Client: The target is a bacterial DUF4248 domain-containing protein: MENSLNQNKVWGWGELALMYFPNISQKSATMQLLKWIRVSDELVGQLEKSGWHPGKKYLTPRQKDYIVGHLGEP

My starting nanobody, numbered sequentially along the chain, is: EVQLVESGGGLVQPGGSLRLSCAASGGTISGALMGWFRQAPGKEREFVAAILTSTGNTAYADSVKGRFTISADNSKNTAYLQMNSLKPEDTAVYYCAKASPGTPIDWGQGTLVTVSS

Folding the sequences together gives this model.
Amino acid sequence: MENSLNQNKVWGWGELALMYFPNISQKSATMQLLKWIRVSDELVGQLEKSGWHPGKKYLTPRQKDYIVGHLGEP
Amino acid sequence: EVQLVESGGGLVQPGGSLRLSCAASGGTISGALMGWFRQAPGKEREFVAAILTSTGNTAYADSVKGRFTISADNSKNTAYLQMNSLKPEDTAVYYCAKASPGTPIDWGQGTLVTVSS
Repeated sequence: MENSLNQNKVWGWGELALMYFPNISQKSATMQLLKWIRVSDELVGQLEKSGWHPGKKYLTPRQKDYIVGHLGEP
Repeated sequence: EVQLVESGGGLVQPGGSLRLSCAASGGTISGALMGWFRQAPGKEREFVAAILTSTGNTAYADSVKGRFTISADNSKNTAYLQMNSLKPEDTAVYYCAKASPGTPIDWGQGTLVTVSS
């Protein structure tokens, strides 16, 4: 079983979303993860300053770490 | 280990109101991101509302804005969803979720809301 918290892996945005919200479509999972993220102004700010915005397909390891650090392990 | 128990669901006429509760045990909701999701029969689970209990910041699905209000009472370790102006399309099982740094997301077992005349 792959370690879901591999720190140096480049993560697909949809891949991470499906880990948080399994058993639904990737489109639904990404929409839900984005709404969850948007509740935290701090997390939104960290992602934006690091160059992530809605529509990006991939997360840098740092961006993934910001998300997991605020929301917990999927 | 955190456990979440939803309550307050039931049968209600269109235009009516219900208040859902999500009581947490085994951990605090203080500082957590608390949320409500729903799943209608034969459909995918969808986001409804969330609150960050440390700041009071909230977010809502477009379909419920202006009708639903999420809140939290840290002293009672409970999150709430006030649902007003209910419509038949709000019929679903409603689930509470708790996200905290360093732990997996916790999910409740769900409470059924049926909006029908």

Consultant: The structures and binding effects here are computed, so they are presumably fair guesses, but none is a measurement.

Client: For the first step, explain whether the nanobody gains or loses affinity with A59R.

Consultant: Neither; predicted affinity is conserved. In the binder's CDR2, A59 only grazes target K35 and V39. Arginine reaches both and also lies against target R38, but brings a positive charge close to another. Added contact and repulsion may cancel. The starting sequence remains the working design.

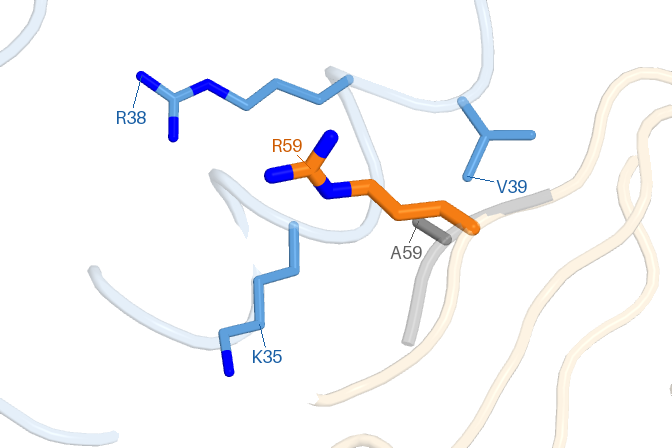
A59R beside target K35, R38 and V39, with the old side chain gray, the new one orange and target residues blue. Here and below, any dashes link polar atoms that lie close in one sampled model; the description keeps to bonds found in a majority of the models.

Client: Can I order L52F with N57I without worrying about losing binding?

Consultant: No, predicted binding drops. In CDR2, L52 rests on target V39 and S40, while N57 hydrogen-bonds to target D41 and the backbone of V39. The variant has no reliable pose. Isoleucine cannot make those side-chain bonds and phenylalanine may be too bulky, but the blame cannot be assigned to either. Both edits are dropped.

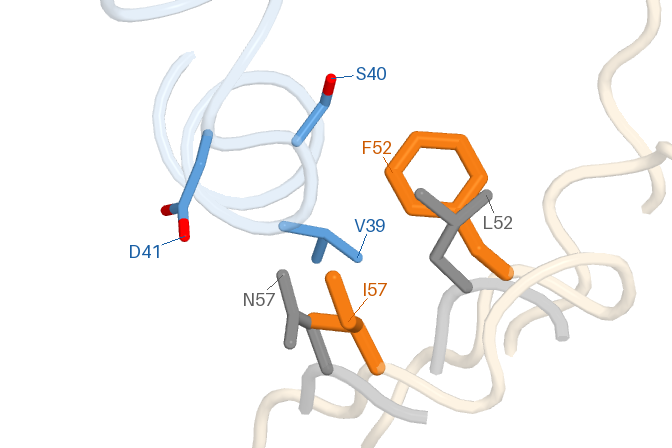
L52F and N57I with target V39, S40 and D41.

Client: Does T103I favour binding or disfavour it?

Consultant: Neither, by the prediction. This CDR3 residue hydrogen-bonds to target E73 from backbone to backbone, and isoleucine keeps that bond. The side chain seems to matter little, so the working design retains threonine.

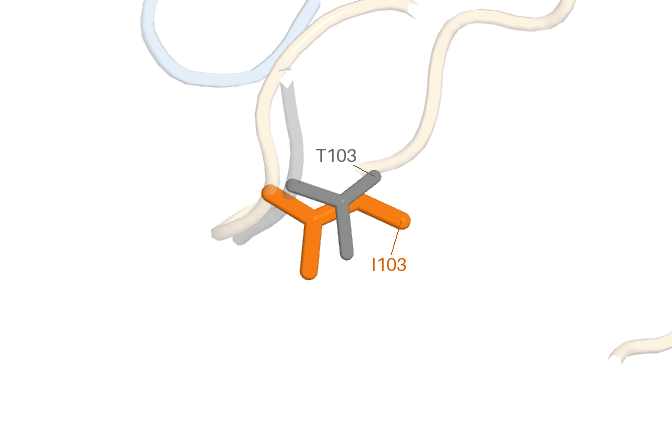
T103I, with no target residue close enough to be drawn.

Client: What's the likely effect of A50Y?

Consultant: A predicted loss in binding. The binder's A50, in CDR2, sits against W36 on a target helix. With tyrosine, the nanobody cannot be placed with confidence. A methyl group already reaches the tryptophan, so a whole ring probably has no room. A50 stays.

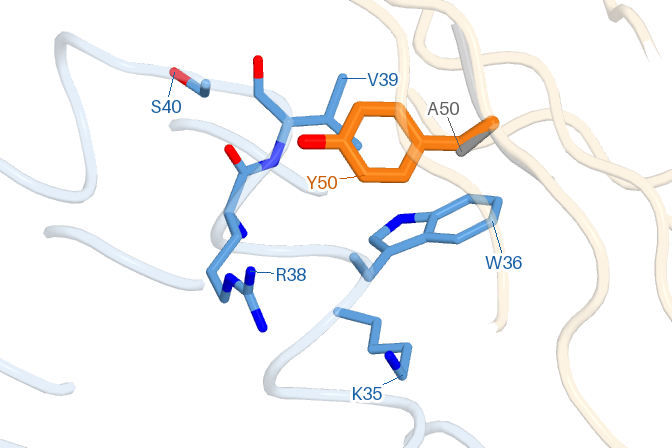
A50Y laid onto the earlier design's pose, with target K35, W36, R38, V39 and S40.

Client: Explain whether G35A gains or loses affinity against the working design.

Consultant: It loses predicted affinity. The binder's G35, in CDR1, makes only glancing contact with target W36, and the alanine variant gives no dependable pose. Glycine's lack of a side chain may leave space the tryptophan needs, or alanine may strain the nanobody itself. We keep glycine.

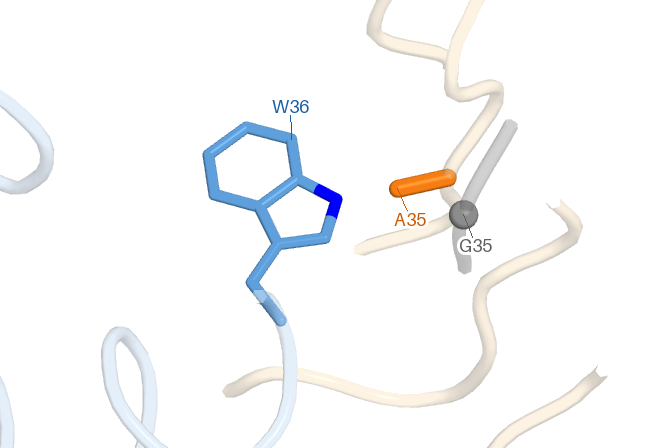
G35A next to target W36.

Client: Can I order A59K without putting binding at risk?

Consultant: Yes, modelled binding holds steady. Where alanine skims target K35 and V39, lysine lies along target R38 and V39. As with arginine, a positive side chain beside a positive patch may give back what its extra reach earns. The working design is unchanged.

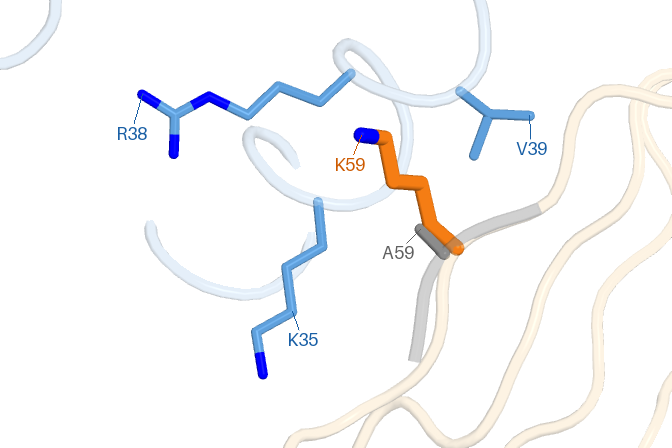
A59K with target K35, R38 and V39.

Client: Does P104W together with I105Y favour binding or disfavour it?

Consultant: The prediction disfavours the pair. In CDR3, P104 brushes target E73 and I105 leans on target Y20. With both replaced, the pose is too uncertain to read. Large aromatics could crowd this edge, and losing proline could loosen the loop, but their effects cannot be separated. Neither is kept.

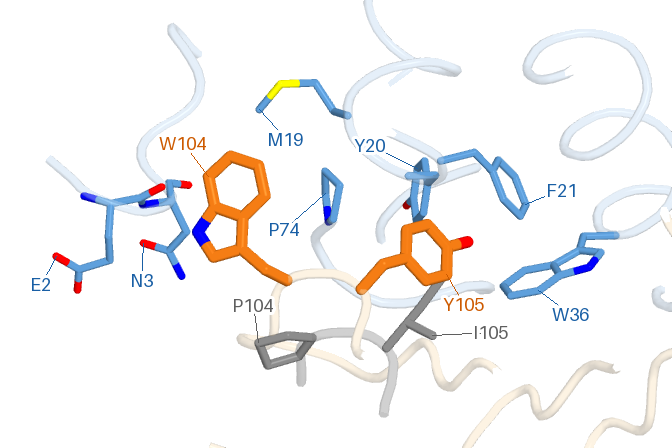
P104W and I105Y with target E2, N3, M19, Y20, F21, W36 and P74.

Client: What's the likely effect of S100Y?

Consultant: A predicted gain in binding. Serine and tyrosine at this CDR3 position both make only faint contact with target L71 and G72, so the contacts do not explain the gain. S100Y joins the working design.

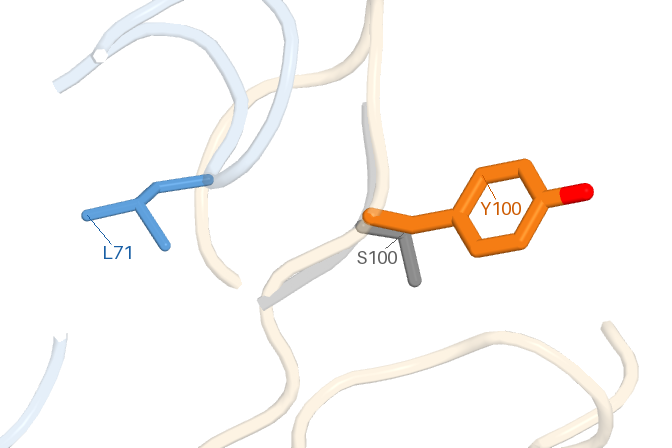
S100Y near target L71.

Client: Explain whether L33Y, with the reversion Y100S, gains or loses affinity.

Consultant: It gains predicted affinity. In CDR1, L33 covers target W36 and V39. Tyrosine keeps those contacts and extends to target S40, H70 and L71, bridging two helical stretches. The restored S100 makes backbone hydrogen bonds with target L71 and G72, which Y100 hardly meets. Elsewhere, binder Y60 gains a backbone hydrogen bond to target K35, while binder F47 loses one to target Q32.

Both edits carry forward. The working design now differs from the start only by L33Y and outperforms it, which singles out that tyrosine as useful, probably because its ring spans more of the surface.

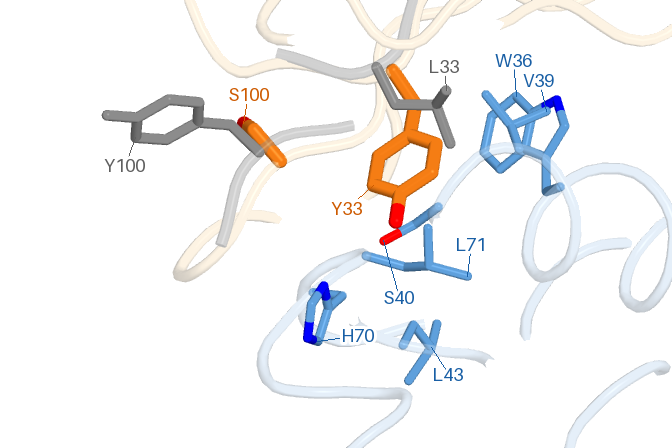
L33Y and Y100S with target W36, V39, S40, L43, H70 and L71.

Client: Can I order I105L without worrying about losing binding?

Consultant: Yes, binding is expected to hold steady. In the working design, I105 contacts target Y20 and F21. Leucine keeps Y20, gives up F21 and adds a backbone hydrogen bond with target E73, while binder S100 loses its bond to target L71. It looks like an even trade, and I105 stays for this step.

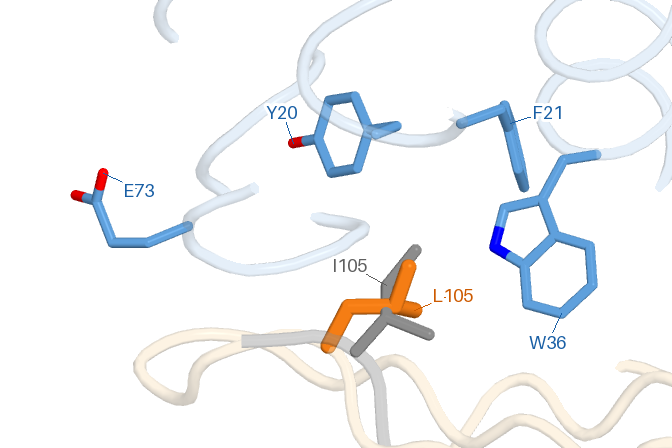
I105L with target Y20, F21, W36 and E73.

Client: Does A59I favour binding or disfavour it?

Consultant: The prediction favours it. Isoleucine turns alanine's light touch into packing against target K35, R38 and V39, although binder F47 loses contact with target Q32. Lysine and arginine have long hydrocarbon stems, and an uncharged side chain can lie against them without repulsion. That may be why isoleucine helps where the positive residues, tried in the starting sequence, do not. A59I enters the working design.

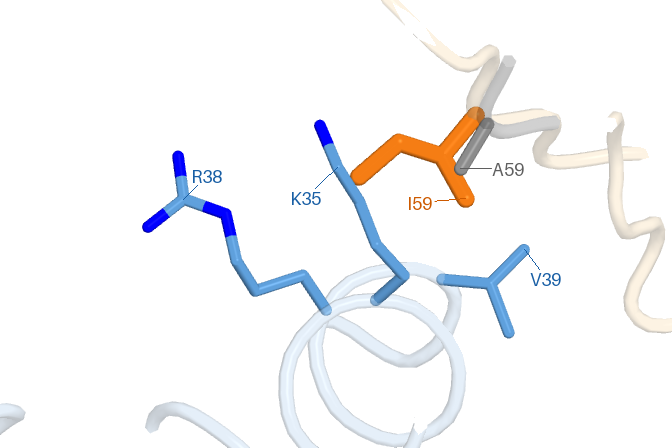
A59I with target K35, R38 and V39.

Client: What's the likely effect of A97V?

Consultant: A loss in computed binding. At the base of CDR3, both alanine and valine press on target W36. With valine, binder F47 regains contact with target Q32 and binder I105 forms a backbone bond with target E73, but binder E44 loses a hydrogen bond to target S25. The branched side chain may nudge the nanobody out of its seat, though these mixed changes do not settle the cause. A97 stays.

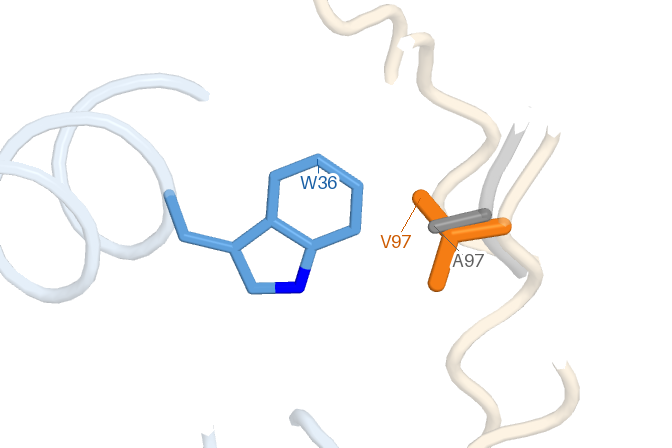
A97V against target W36.

Client: Explain whether P101F gains or loses affinity.

Consultant: Neither; modelled affinity is conserved. In CDR3, P101 rests on target G69 and H70, at the end of a helix. Phenylalanine keeps only G69, so its larger ring apparently finds nothing more to grip. The working design keeps proline.

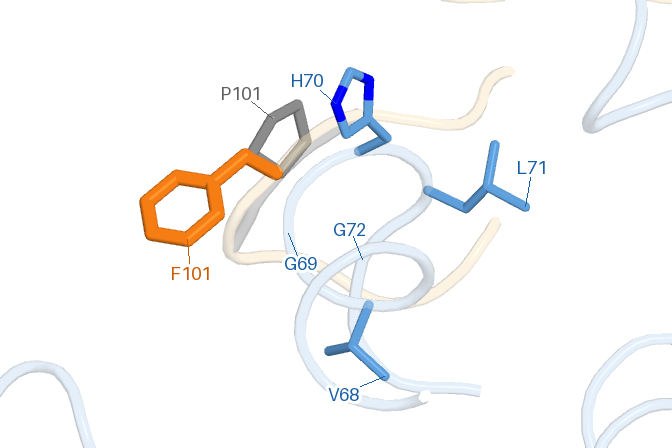
P101F with target V68, G69, H70, L71 and G72.

Client: Can I order T58V without losing binding?

Consultant: Yes, predicted binding holds steady. Threonine and valine have similar shapes, and at this CDR2 position each just reaches target V39. Trading a hydroxyl for a methyl seems to matter little at the fringe of the interface. T58 remains.

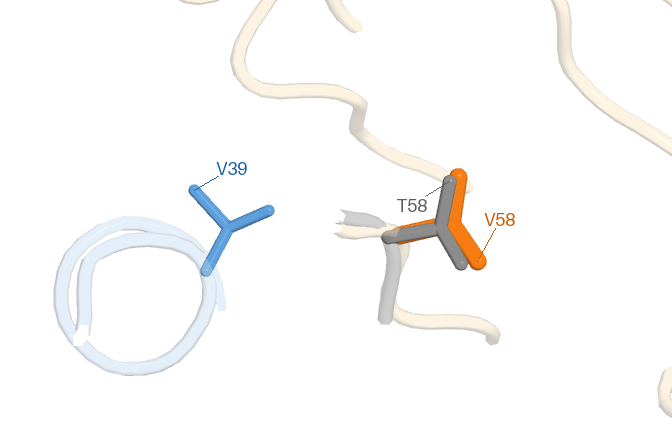
T58V near target V39.

Client: Does P101K favour binding or disfavour it?

Consultant: Neither, the prediction suggests. Like phenylalanine, lysine keeps proline's contact with target G69 and loses the one with target H70. Such different side chains faring alike suggests a tolerant position. The edit is not carried forward.

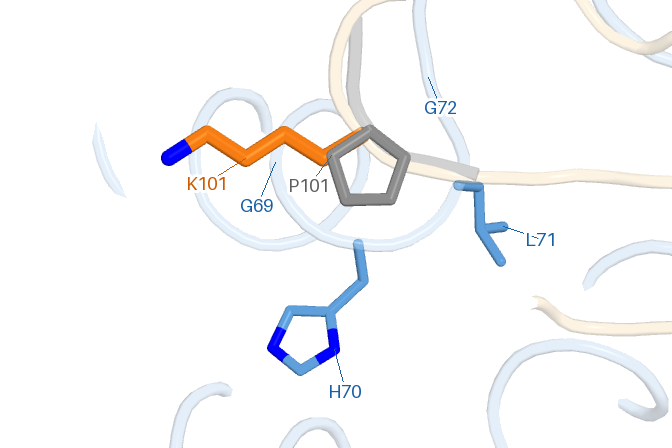
P101K with target G69, H70, L71 and G72.

Client: What's the likely effect of I105T?

Consultant: A gain in predicted binding. Isoleucine rests on target Y20, whereas threonine only skirts target Y20 and E73, and binder F47 also loses contact with target W36. The contacts do not account for the gain. A smaller, polar residue may suit a partly exposed spot better than isoleucine or leucine, but that is conjecture. I105T joins the working design.

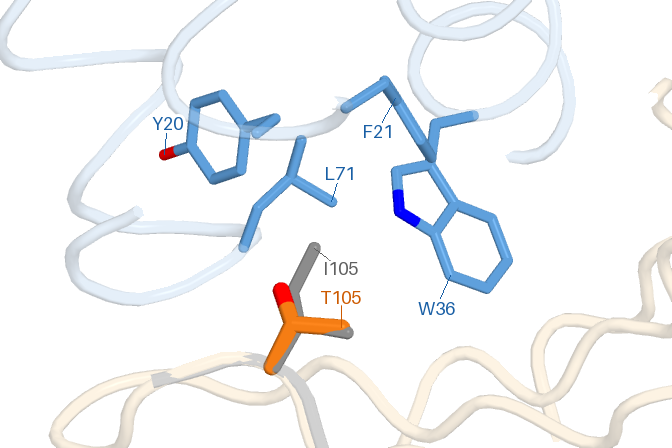
I105T with target Y20, F21, W36 and L71.

Client: Explain whether I59L gains or loses affinity.

Consultant: Neither; expected affinity is conserved. Leucine covers the same target residues as isoleucine, K35, R38 and V39, and binder T103 picks up a backbone hydrogen bond with target E73. The site appears to accept either shape of aliphatic side chain. I59 stays.

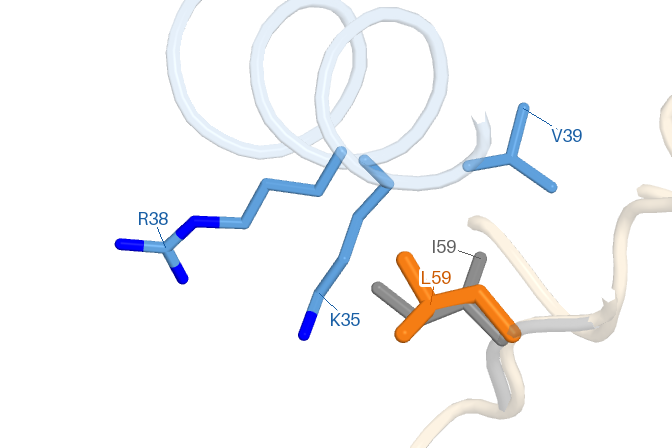
I59L with target K35, R38 and V39.

Client: Which design comes out best overall?

Consultant: The one carrying L33Y, A59I and I105T. Its predicted binding is far better than the starting nanobody's, and its interface is modelled with confidence. Its sequence is: EVQLVESGGGLVQPGGSLRLSCAASGGTISGAYMGWFRQAPGKEREFVAAILTSTGNTIYADSVKGRFTISADNSKNTAYLQMNSLKPEDTAVYYCAKASPGTPTDWGQGTLVTVSS

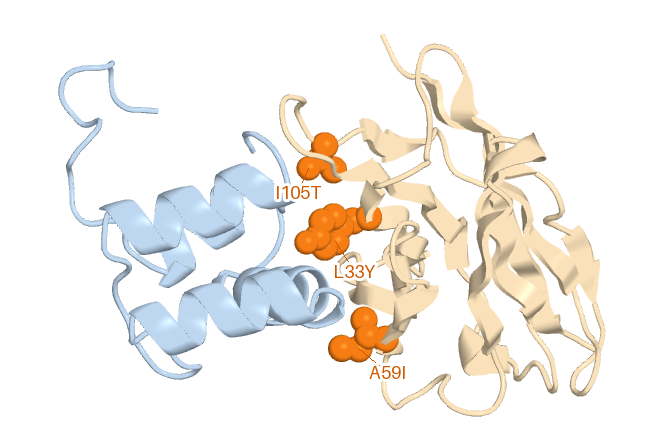
The whole final complex, with the target pale blue, the binder pale orange and side chains that differ from the start as orange spheres.

Client: What does this target want from a binder?

Consultant: The predictions favour a close fit around the helix bearing target W36 and V39. Binder Y33, F37, A50, A97 and A99 surround the tryptophan. Small residues are preferred at binder positions 35, 50 and 97, whereas position 33 rewards tyrosine, which also hydrogen-bonds to target S40 and H70.

At binder position 59, they favour isoleucine or leucine over target K35, R38 and V39. Nearby, binder L52 packs against target V39 and S40, and binder N57 hydrogen-bonds to target D41; replacing both with hydrophobic alternatives lowers predicted binding.

The framework also contributes, although no step tests it. Binder F37 and W107 meet target F21, binder F47 lies on target K35, binder E44 hydrogen-bonds to target S25 and S28, and the backbone of binder R45 bonds to target Q32. In the binder's CDR3, S100 holds target G72 through the backbone, threonine is favoured at 105, and positions 101 and 103 tolerate the changes tried.

The predictions argue against extra bulk at the small positions facing target W36 and against paired large aromatics at binder positions 104 and 105, and they show no reward for a positive charge facing target K35 and R38.